How does a small protein grip a surface where greasy side chains sit among charged ones? The site here, on spermidine N1-acetyltransferase from Mycoplasmatota, is largely helical, with isoleucines, leucines and phenylalanines set among glutamates and lysines. A binder has to cover the nonpolar patches without cutting the charges off from water or a partner.

The target sequence: MELISNKVILRDFDETDFSFYEALETDPKTLKYESDYIPTKEELIIRFHNILELQKEIERNKFSLLIVDKKSNTLVGKVVAWKTNEEISEWEIGWFIQSSLYNKGYATEAAKLLKDYLFYVKGINRLQSLCHEENKASEKVMIKIGMQKEGTLRAARKLNGEYVNMLIYSIIKEDLD

The starting binder, a 69-residue minibinder: DLDPRESPGVSPAARARLDAANRLMLRFAKEVKEKGGASEEAKEKFKREAREVEIADSFADFFLRELPK

Backbone model:
Amino acid sequence: MELISNKVILRDFDETDFSFYEALETDPKTLKYESDYIPTKEELIIRFHNILELQKEIERNKFSLLIVDKKSNTLVGKVVAWKTNEEISEWEIGWFIQSSLYNKGYATEAAKLLKDYLFYVKGINRLQSLCHEENKASEKVMIKIGMQKEGTLRAARKLNGEYVNMLIYSIIKEDLD
Amino acid sequence: DLDPRESPGVSPAARARLDAANRLMLRFAKEVKEKGGASEEAKEKFKREAREVEIADSFADFFLRELPK
Repeated sequence: MELISNKVILRDFDETDFSFYEALETDPKTLKYESDYIPTKEELIIRFHNILELQKEIERNKFSLLIVDKKSNTLVGKVVAWKTNEEISEWEIGWFIQSSLYNKGYATEAAKLLKDYLFYVKGINRLQSLCHEENKASEKVMIKIGMQKEGTLRAARKLNGEYVNMLIYSIIKEDLD
Repeated sequence: DLDPRESPGVSPAARARLDAANRLMLRFAKEVKEKGGASEEAKEKFKREAREVEIADSFADFFLRELPK
């Protein structure tokens, strides 16, 4: 699968992408708001296998897409979306950018491209995203792609032995008319 | 087994298949660590078991190359 904009290409992973996947998943700066645990190589290989296998499903309930700079072909990060509630056609979206490439508009471009695919091609009704309340960069991306803040989920994740608050944003099909 | 938080929306059939594959890979990686490696016989047995749980041959070879020696 491949989605293209002026700035980025979003594509499925293939077996040759493991070294980039490993680097992205173990970068301390990308883990700052996600986990205080660095995965082992064995865990990453297993997660990578799951990504490759889920890409083979005819009716996909999850997209894990590499973000590639269209001009340079540099691997930038990944954007992920997954079905969370079948009854209301609700999906969730997230993004992870290589720390050396922060603040260059990649997350916004990638998230917008996958959001548009989900609404206009998959025909979903609701898309949500969550971030650590201190993660202002991710919150800005949510706002830039047209999401509205729904609230703060108190103590909704545990990080570094502490409960942390999560912001929740959403956009619905009706908003796109 | 897949963590529901990491793979929500995975079909029941896909989940069962991936859980079996994940358990095999985790078990073999643990055995390699405990024994300080794997014999060629153990690697061949792993490849046969991998086919039964639908791990592609190219991926099974990749997995065996990346394990600690």

No experiment stands behind what follows: the structures and the binding outcomes are all predictions.

In the starting model, the binder's opening loop lays P8 on target W82 and V10 on target L54. Its first helix runs along target residues E42 to L54, while its third brings F59, F62 and F63 against target I45 and its surroundings. Salt bridges join binder R17 to target E53 and binder E66 to target K41. Each trial mutates the best design so far, the incumbent, and is compared with it.

Trial 1. With P8->W + F63->L + E66->D, the binder's predicted hold on the target loosens sharply. The variant has no reliable pose, so only the old contacts can guide us. Binder P8 rests on target W82, F63 and E66 both lean on target I45, and E66 pairs with target K41. Shortening both helix residues may uncover I45, and tryptophan may crowd the loop, but the effects cannot be separated.

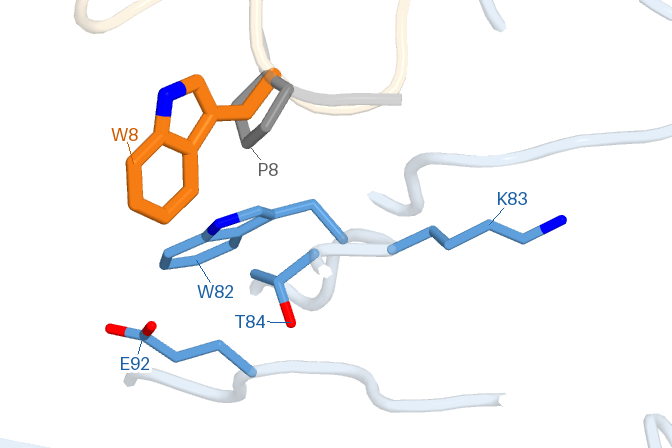
P8->W near target W82, K83, T84 and E92, with the old side chain gray, the new one orange and target residues blue. Throughout, dashed lines are the polar contacts of just the one model drawn; only those that persist from model to model count as bonds in the text.

Trial 2. The computed affinity of the L2->S variant comes out about even with the incumbent's. Neither leucine nor serine makes lasting contact from this spot at the binder's tip, so there is probably little to gain or lose. L2 stays.

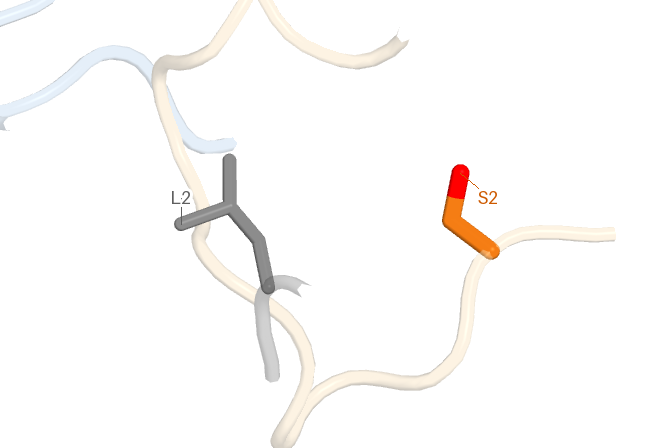
L2->S, with the old binder laid onto the new pose and no target residue close enough to draw.

Trial 3. Once L18->K is in the sequence, expected affinity is far lower, and no trustworthy pose emerges. Binder L18, on the first helix, nestles against target N50, E53 and L54. A lysine might seem a good partner for E53, but it likely puts a charge where the site is better served by a branched hydrocarbon.

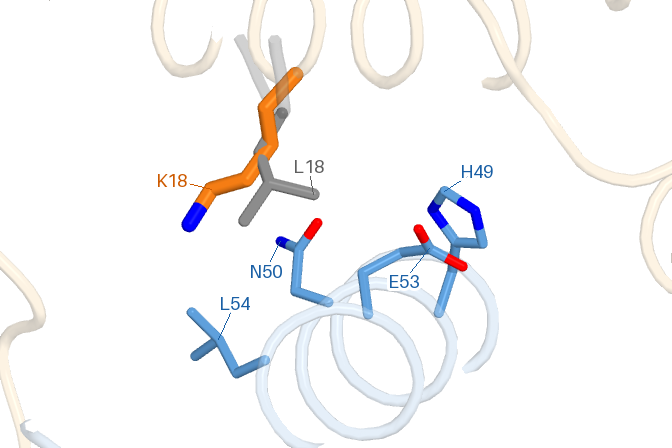
L18->K beside target H49, N50, E53 and L54.

Trial 4. With R17->L + A21->I + L26->F, the modelled grip weakens greatly, again without a dependable pose. On the binder's first helix, R17 supplies the salt bridge to target E53, A21 grazes target H49, and L26 sits on target I46. Leucine cannot keep that bridge, and the other two mutations add bulk at the contact face. Any of them could be responsible.

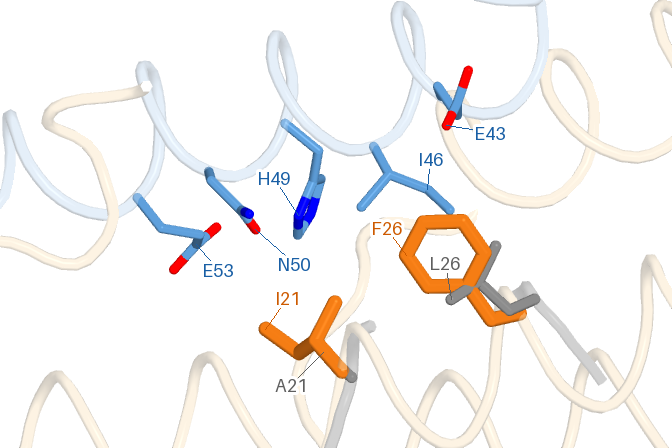
L26->F and A21->I near target E43, I46, H49, N50 and E53.

Trial 5. The P68->G variant comes out ahead in predicted affinity and becomes the incumbent. Proline, at the end of the binder's third helix, only brushes target E42, and glycine makes no persistent contact at all. The contacts do not explain the gain, though removing a rigid proline may let the helix end settle.

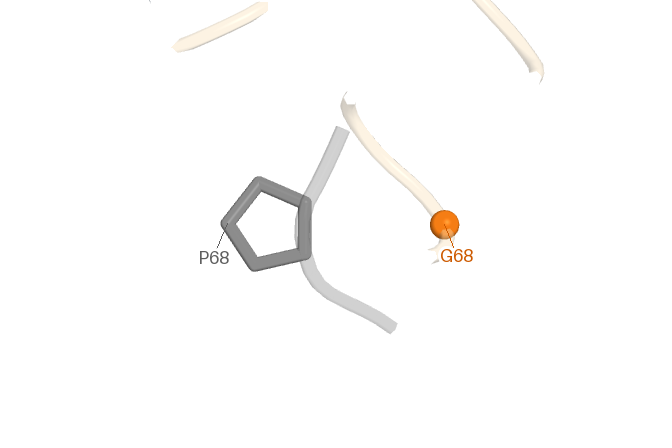
P68->G, with the old binder laid onto the new pose and no target residue near enough to show.

Trial 6. Once P4->R is in place, expected affinity is essentially unchanged. The proline in the binder's opening loop has no stable contact, whereas arginine lands near the like charge of target R157. The pose shifts, and binder D3 comes to rest on target R47. Repulsion and new packing may offset each other, and P4 is kept.

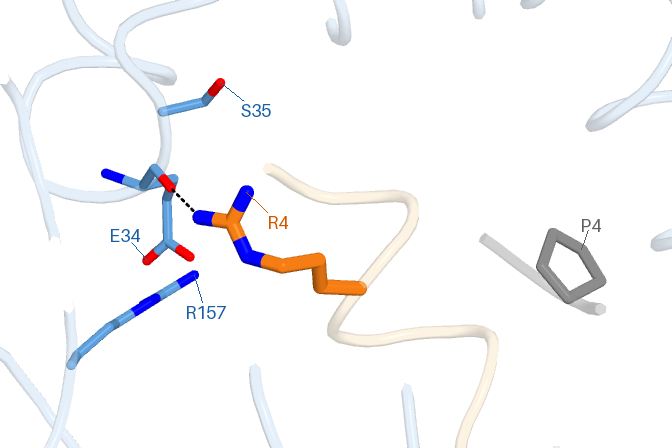
P4->R near target E34, S35 and R157, with the old binder laid onto the new pose.

Trial 7. With P8->R, the predicted hold tightens, and the mutation joins G68 in the incumbent. Both the old and the new loop residue lie against target W82. Arginine plausibly suits that ring better, since its flat, positive end can stack on an aromatic face. The contact partner is the same, however, so this remains an inference.

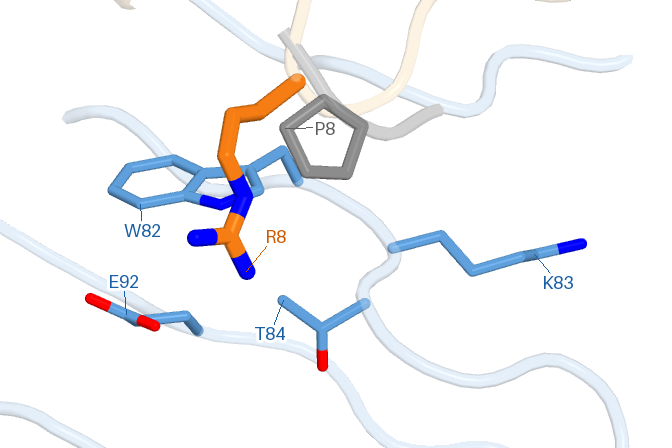
P8->R beside target W82, K83, T84 and E92.

Trial 8. Set against the incumbent, the L18->T variant falls far behind in computed affinity. Threonine still meets target E53 but gives up leucine's packing on N50 and L54, and binder I55 leaves target H49. New contacts form elsewhere, from binder L2, R5 and L67 to target I46, E34 and E42 respectively. They apparently cannot make up for a shorter, more polar side chain at position 18.

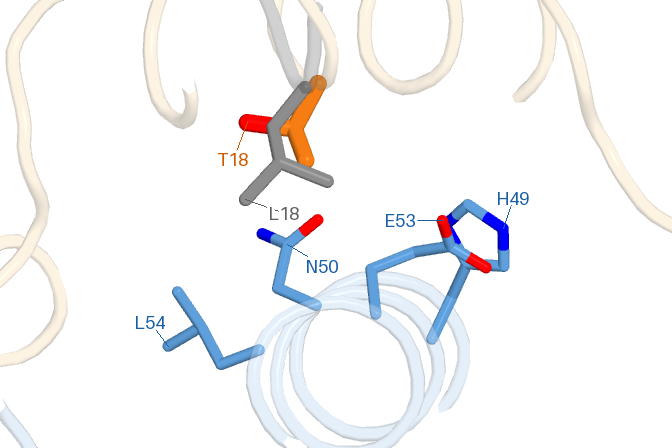
L18->T among target H49, N50, E53 and L54.

Trial 9. Once D19->N + L26->R + D57->P are in the sequence, predicted affinity is higher, and all three pass into the incumbent. Binder positions 19 and 57, in the first and third helices, have no regular target contact before or after. R26 lies on target I46 as leucine did, presumably using its hydrocarbon stem.

The new interactions appear in the binder's opening loop: R5 forms a salt bridge with target E34, E6 hydrogen-bonds to target N50, and R8 makes a backbone hydrogen bond with target K62. The mutations also remove two negative charges and add a positive one, which may suit a site rich in glutamate. No single one can be credited.

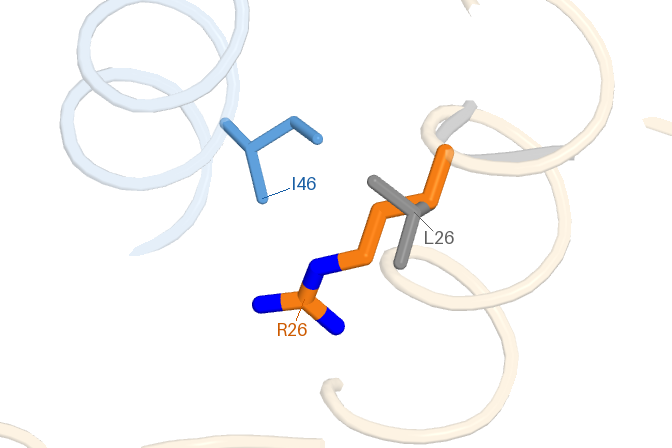
L26->R next to target I46.

Trial 10. With L18->A, the modelled hold becomes much looser. Alanine only skims target N50, where leucine covers N50, E53 and L54. The binder also loses the R8 bond to target K62, the I55 packing on target H49 and a backbone hydrogen bond from F59 to target E15, despite fresh packing by its L2, F62 and L67. Alanine is nonpolar and favors helices, so the likely problem is that it leaves the space unfilled.

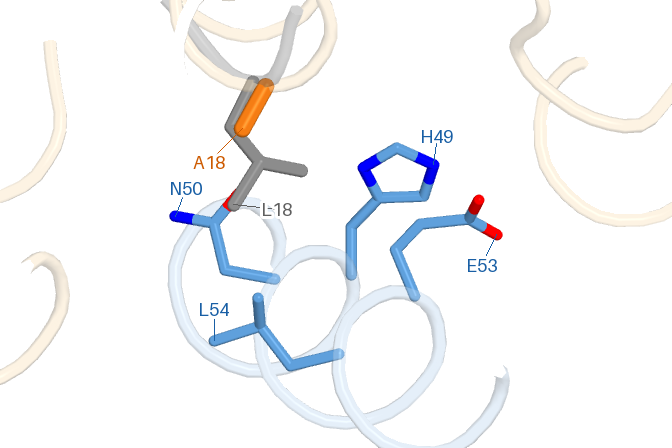
L18->A beside target H49, N50, E53 and L54.

Trial 11. The E54->F variant comes out level with the incumbent in predicted affinity and is not kept. Binder E54, in the loop before the third helix, just reaches target E53. Phenylalanine makes glancing contact with E53 and H49, probably too little to bury its ring usefully.

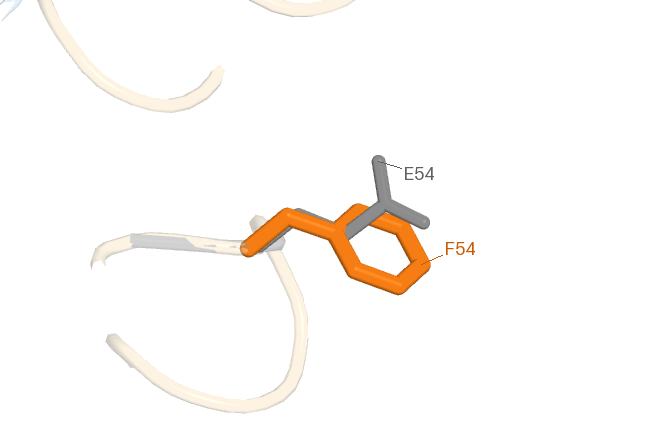
E54->F, with no target residue close enough to draw.

Trial 12. Once A29->F is introduced, expected affinity stays about the same. Alanine, on the binder's first helix, hardly meets target E42, while phenylalanine settles against E42, I45 and I46. The extra packing brings no clear benefit, perhaps because covering the glutamate costs what covering the isoleucines gains. A29 remains.

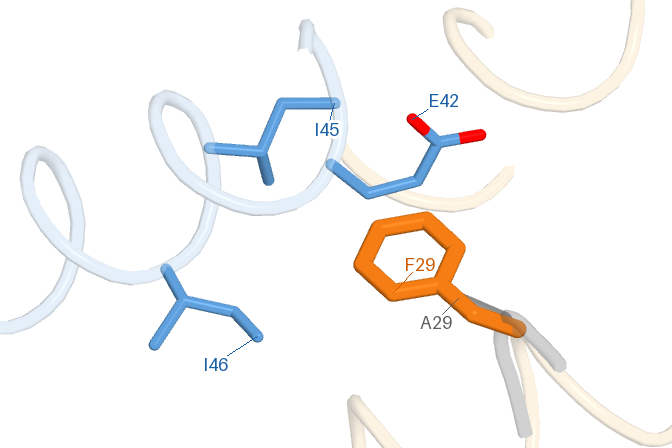
A29->F against target E42, I45 and I46.

Trial 13. With F59->V, the binder's computed hold slackens dramatically. F59 reaches from the third helix into a patch formed by target I45, F48, H49 and L52. Valine loses F48, only brushes the rest, and no longer makes the backbone bond to target E15. Binder N22 gains a hydrogen bond to target N50, while binder R8 loses its bond to target K62. A small hydrophobic residue seems unable to fill the space the ring occupies.

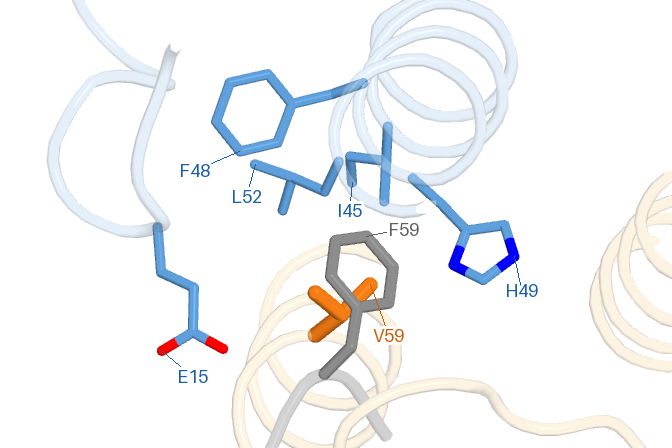
F59->V among target E15, I45, F48, H49 and L52.

Trial 14. The predicted affinity of the E6->W + M25->N + F62->S variant comes out far behind, with no convincing pose. In the incumbent, the loop residue E6 hydrogen-bonds to target N50 and, through backbone, to target K62. Binder M25 covers target I46 and H49, and binder F62 rests on target F18. The trial swaps a polar link for a bulky ring and makes two greasy side chains small and polar, so there are several plausible causes.

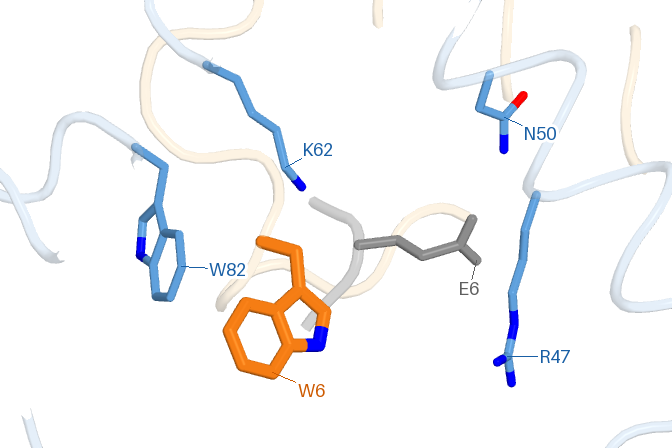
E6->W near target R47, N50, K62 and W82, with the variant laid onto the earlier design's pose.

Trial 15. Once E54->A is in the sequence, modelled affinity is effectively unchanged, and the incumbent stands. Like glutamate, alanine only grazes target E53. With acidic, aromatic and small side chains all faring alike, this binder loop position appears to contribute little.

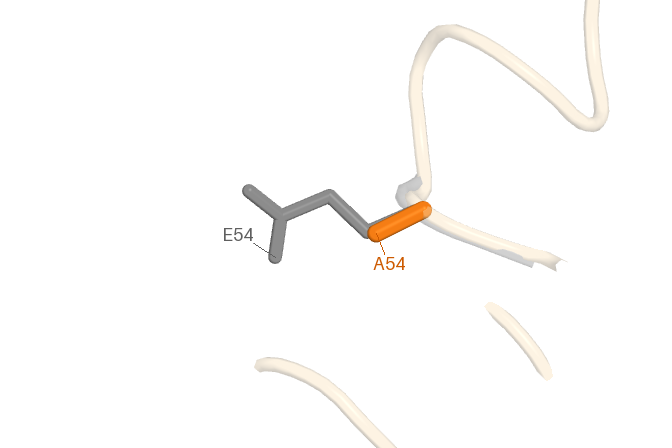
E54->A, with no target residue near enough to show.

Trial 16. With R5->Y, the predicted hold is much as before, so R5 stays. This loop arginine makes a salt bridge with target E34 and a hydrogen bond to its backbone, but also sits near target R157. Tyrosine drops both the attraction and the repulsion, lightly touching target K62 and F96, and binder F59 loses its backbone bond to target E15. The losses and the relief may roughly cancel.

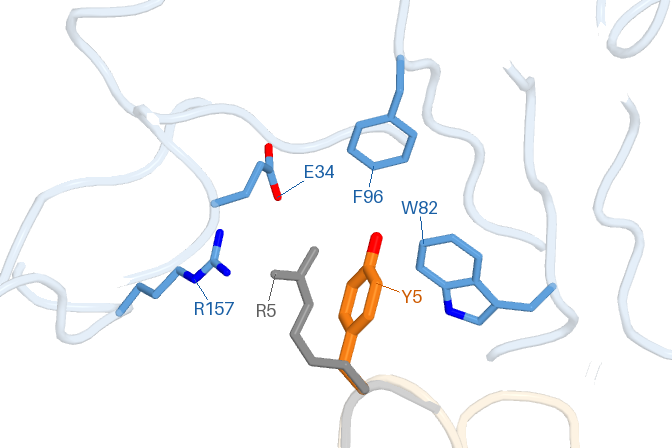
R5->Y near target E34, W82, F96 and R157.

Trial 17. The R8->D + A14->M + L18->F variant comes out far behind the incumbent in computed affinity. On the binder, D8 still lies on target W82 and hydrogen-bonds to it, but loses the backbone bond to target K62. M14 packs against target E57, which alanine only brushed, and the new phenylalanine keeps leucine's partners, target N50, E53 and L54. Binder E6 trades its bond to target N50 for a salt bridge with target R47, and the link from binder F59 to target E15 disappears. Charge reversal beside W82 or crowding at position 18 could be the cause, but neither is isolated.

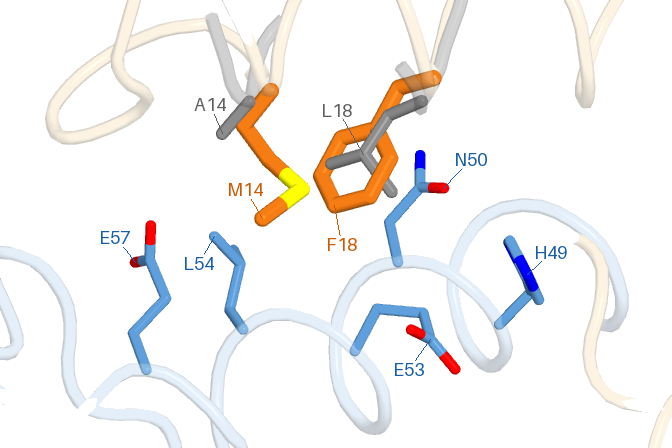
L18->F and A14->M near target H49, N50, E53, L54 and E57.

The best design overall is the one from trial 9, carrying P8->R + D19->N + L26->R + D57->P + P68->G. It is predicted to bind far better than the start, and its interface is modelled with confidence.

Its sequence: DLDPRESRGVSPAARARLNAANRLMRRFAKEVKEKGGASEEAKEKFKREAREVEIAPSFADFFLRELGK

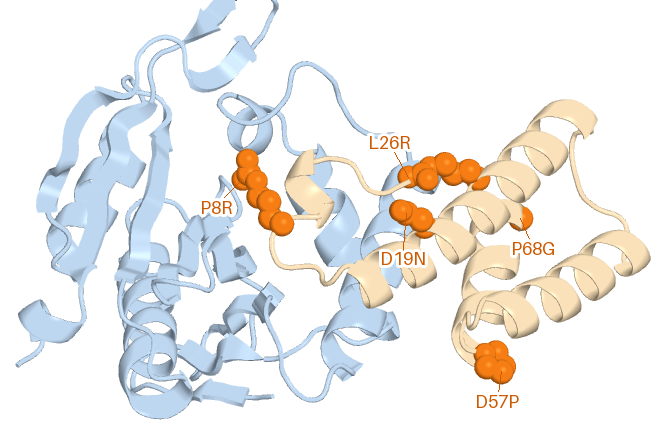
The whole final complex, with the target pale blue, the binder pale orange and the side chains that differ from the start as orange spheres.

What the predictions favor is a binder with two well-fitted hydrophobic anchors: leucine at position 18 against target N50, E53 and L54, and a large aromatic ring at 59 against target I45, F48, H49 and L52. They also favor arginine over proline at 8, on target W82, and glycine over proline at 68. Asparagine at 19, arginine at 26 and proline at 57 are supported only as a group.

Around the anchors, the favored design keeps nonpolar packing from binder M25, F62 and F63, salt bridges from R17 and E66 to target E53 and K41, and hydrogen bonds from E6, though these were only ever changed in combination. Binder positions 2, 4, 5, 29 and 54 tolerate the substitutions tried, without predicted gain. The clearest things to avoid are a small or charged side chain at 18, a small one at 59, and the assumption that extra contact at the rim will bring tighter predicted binding.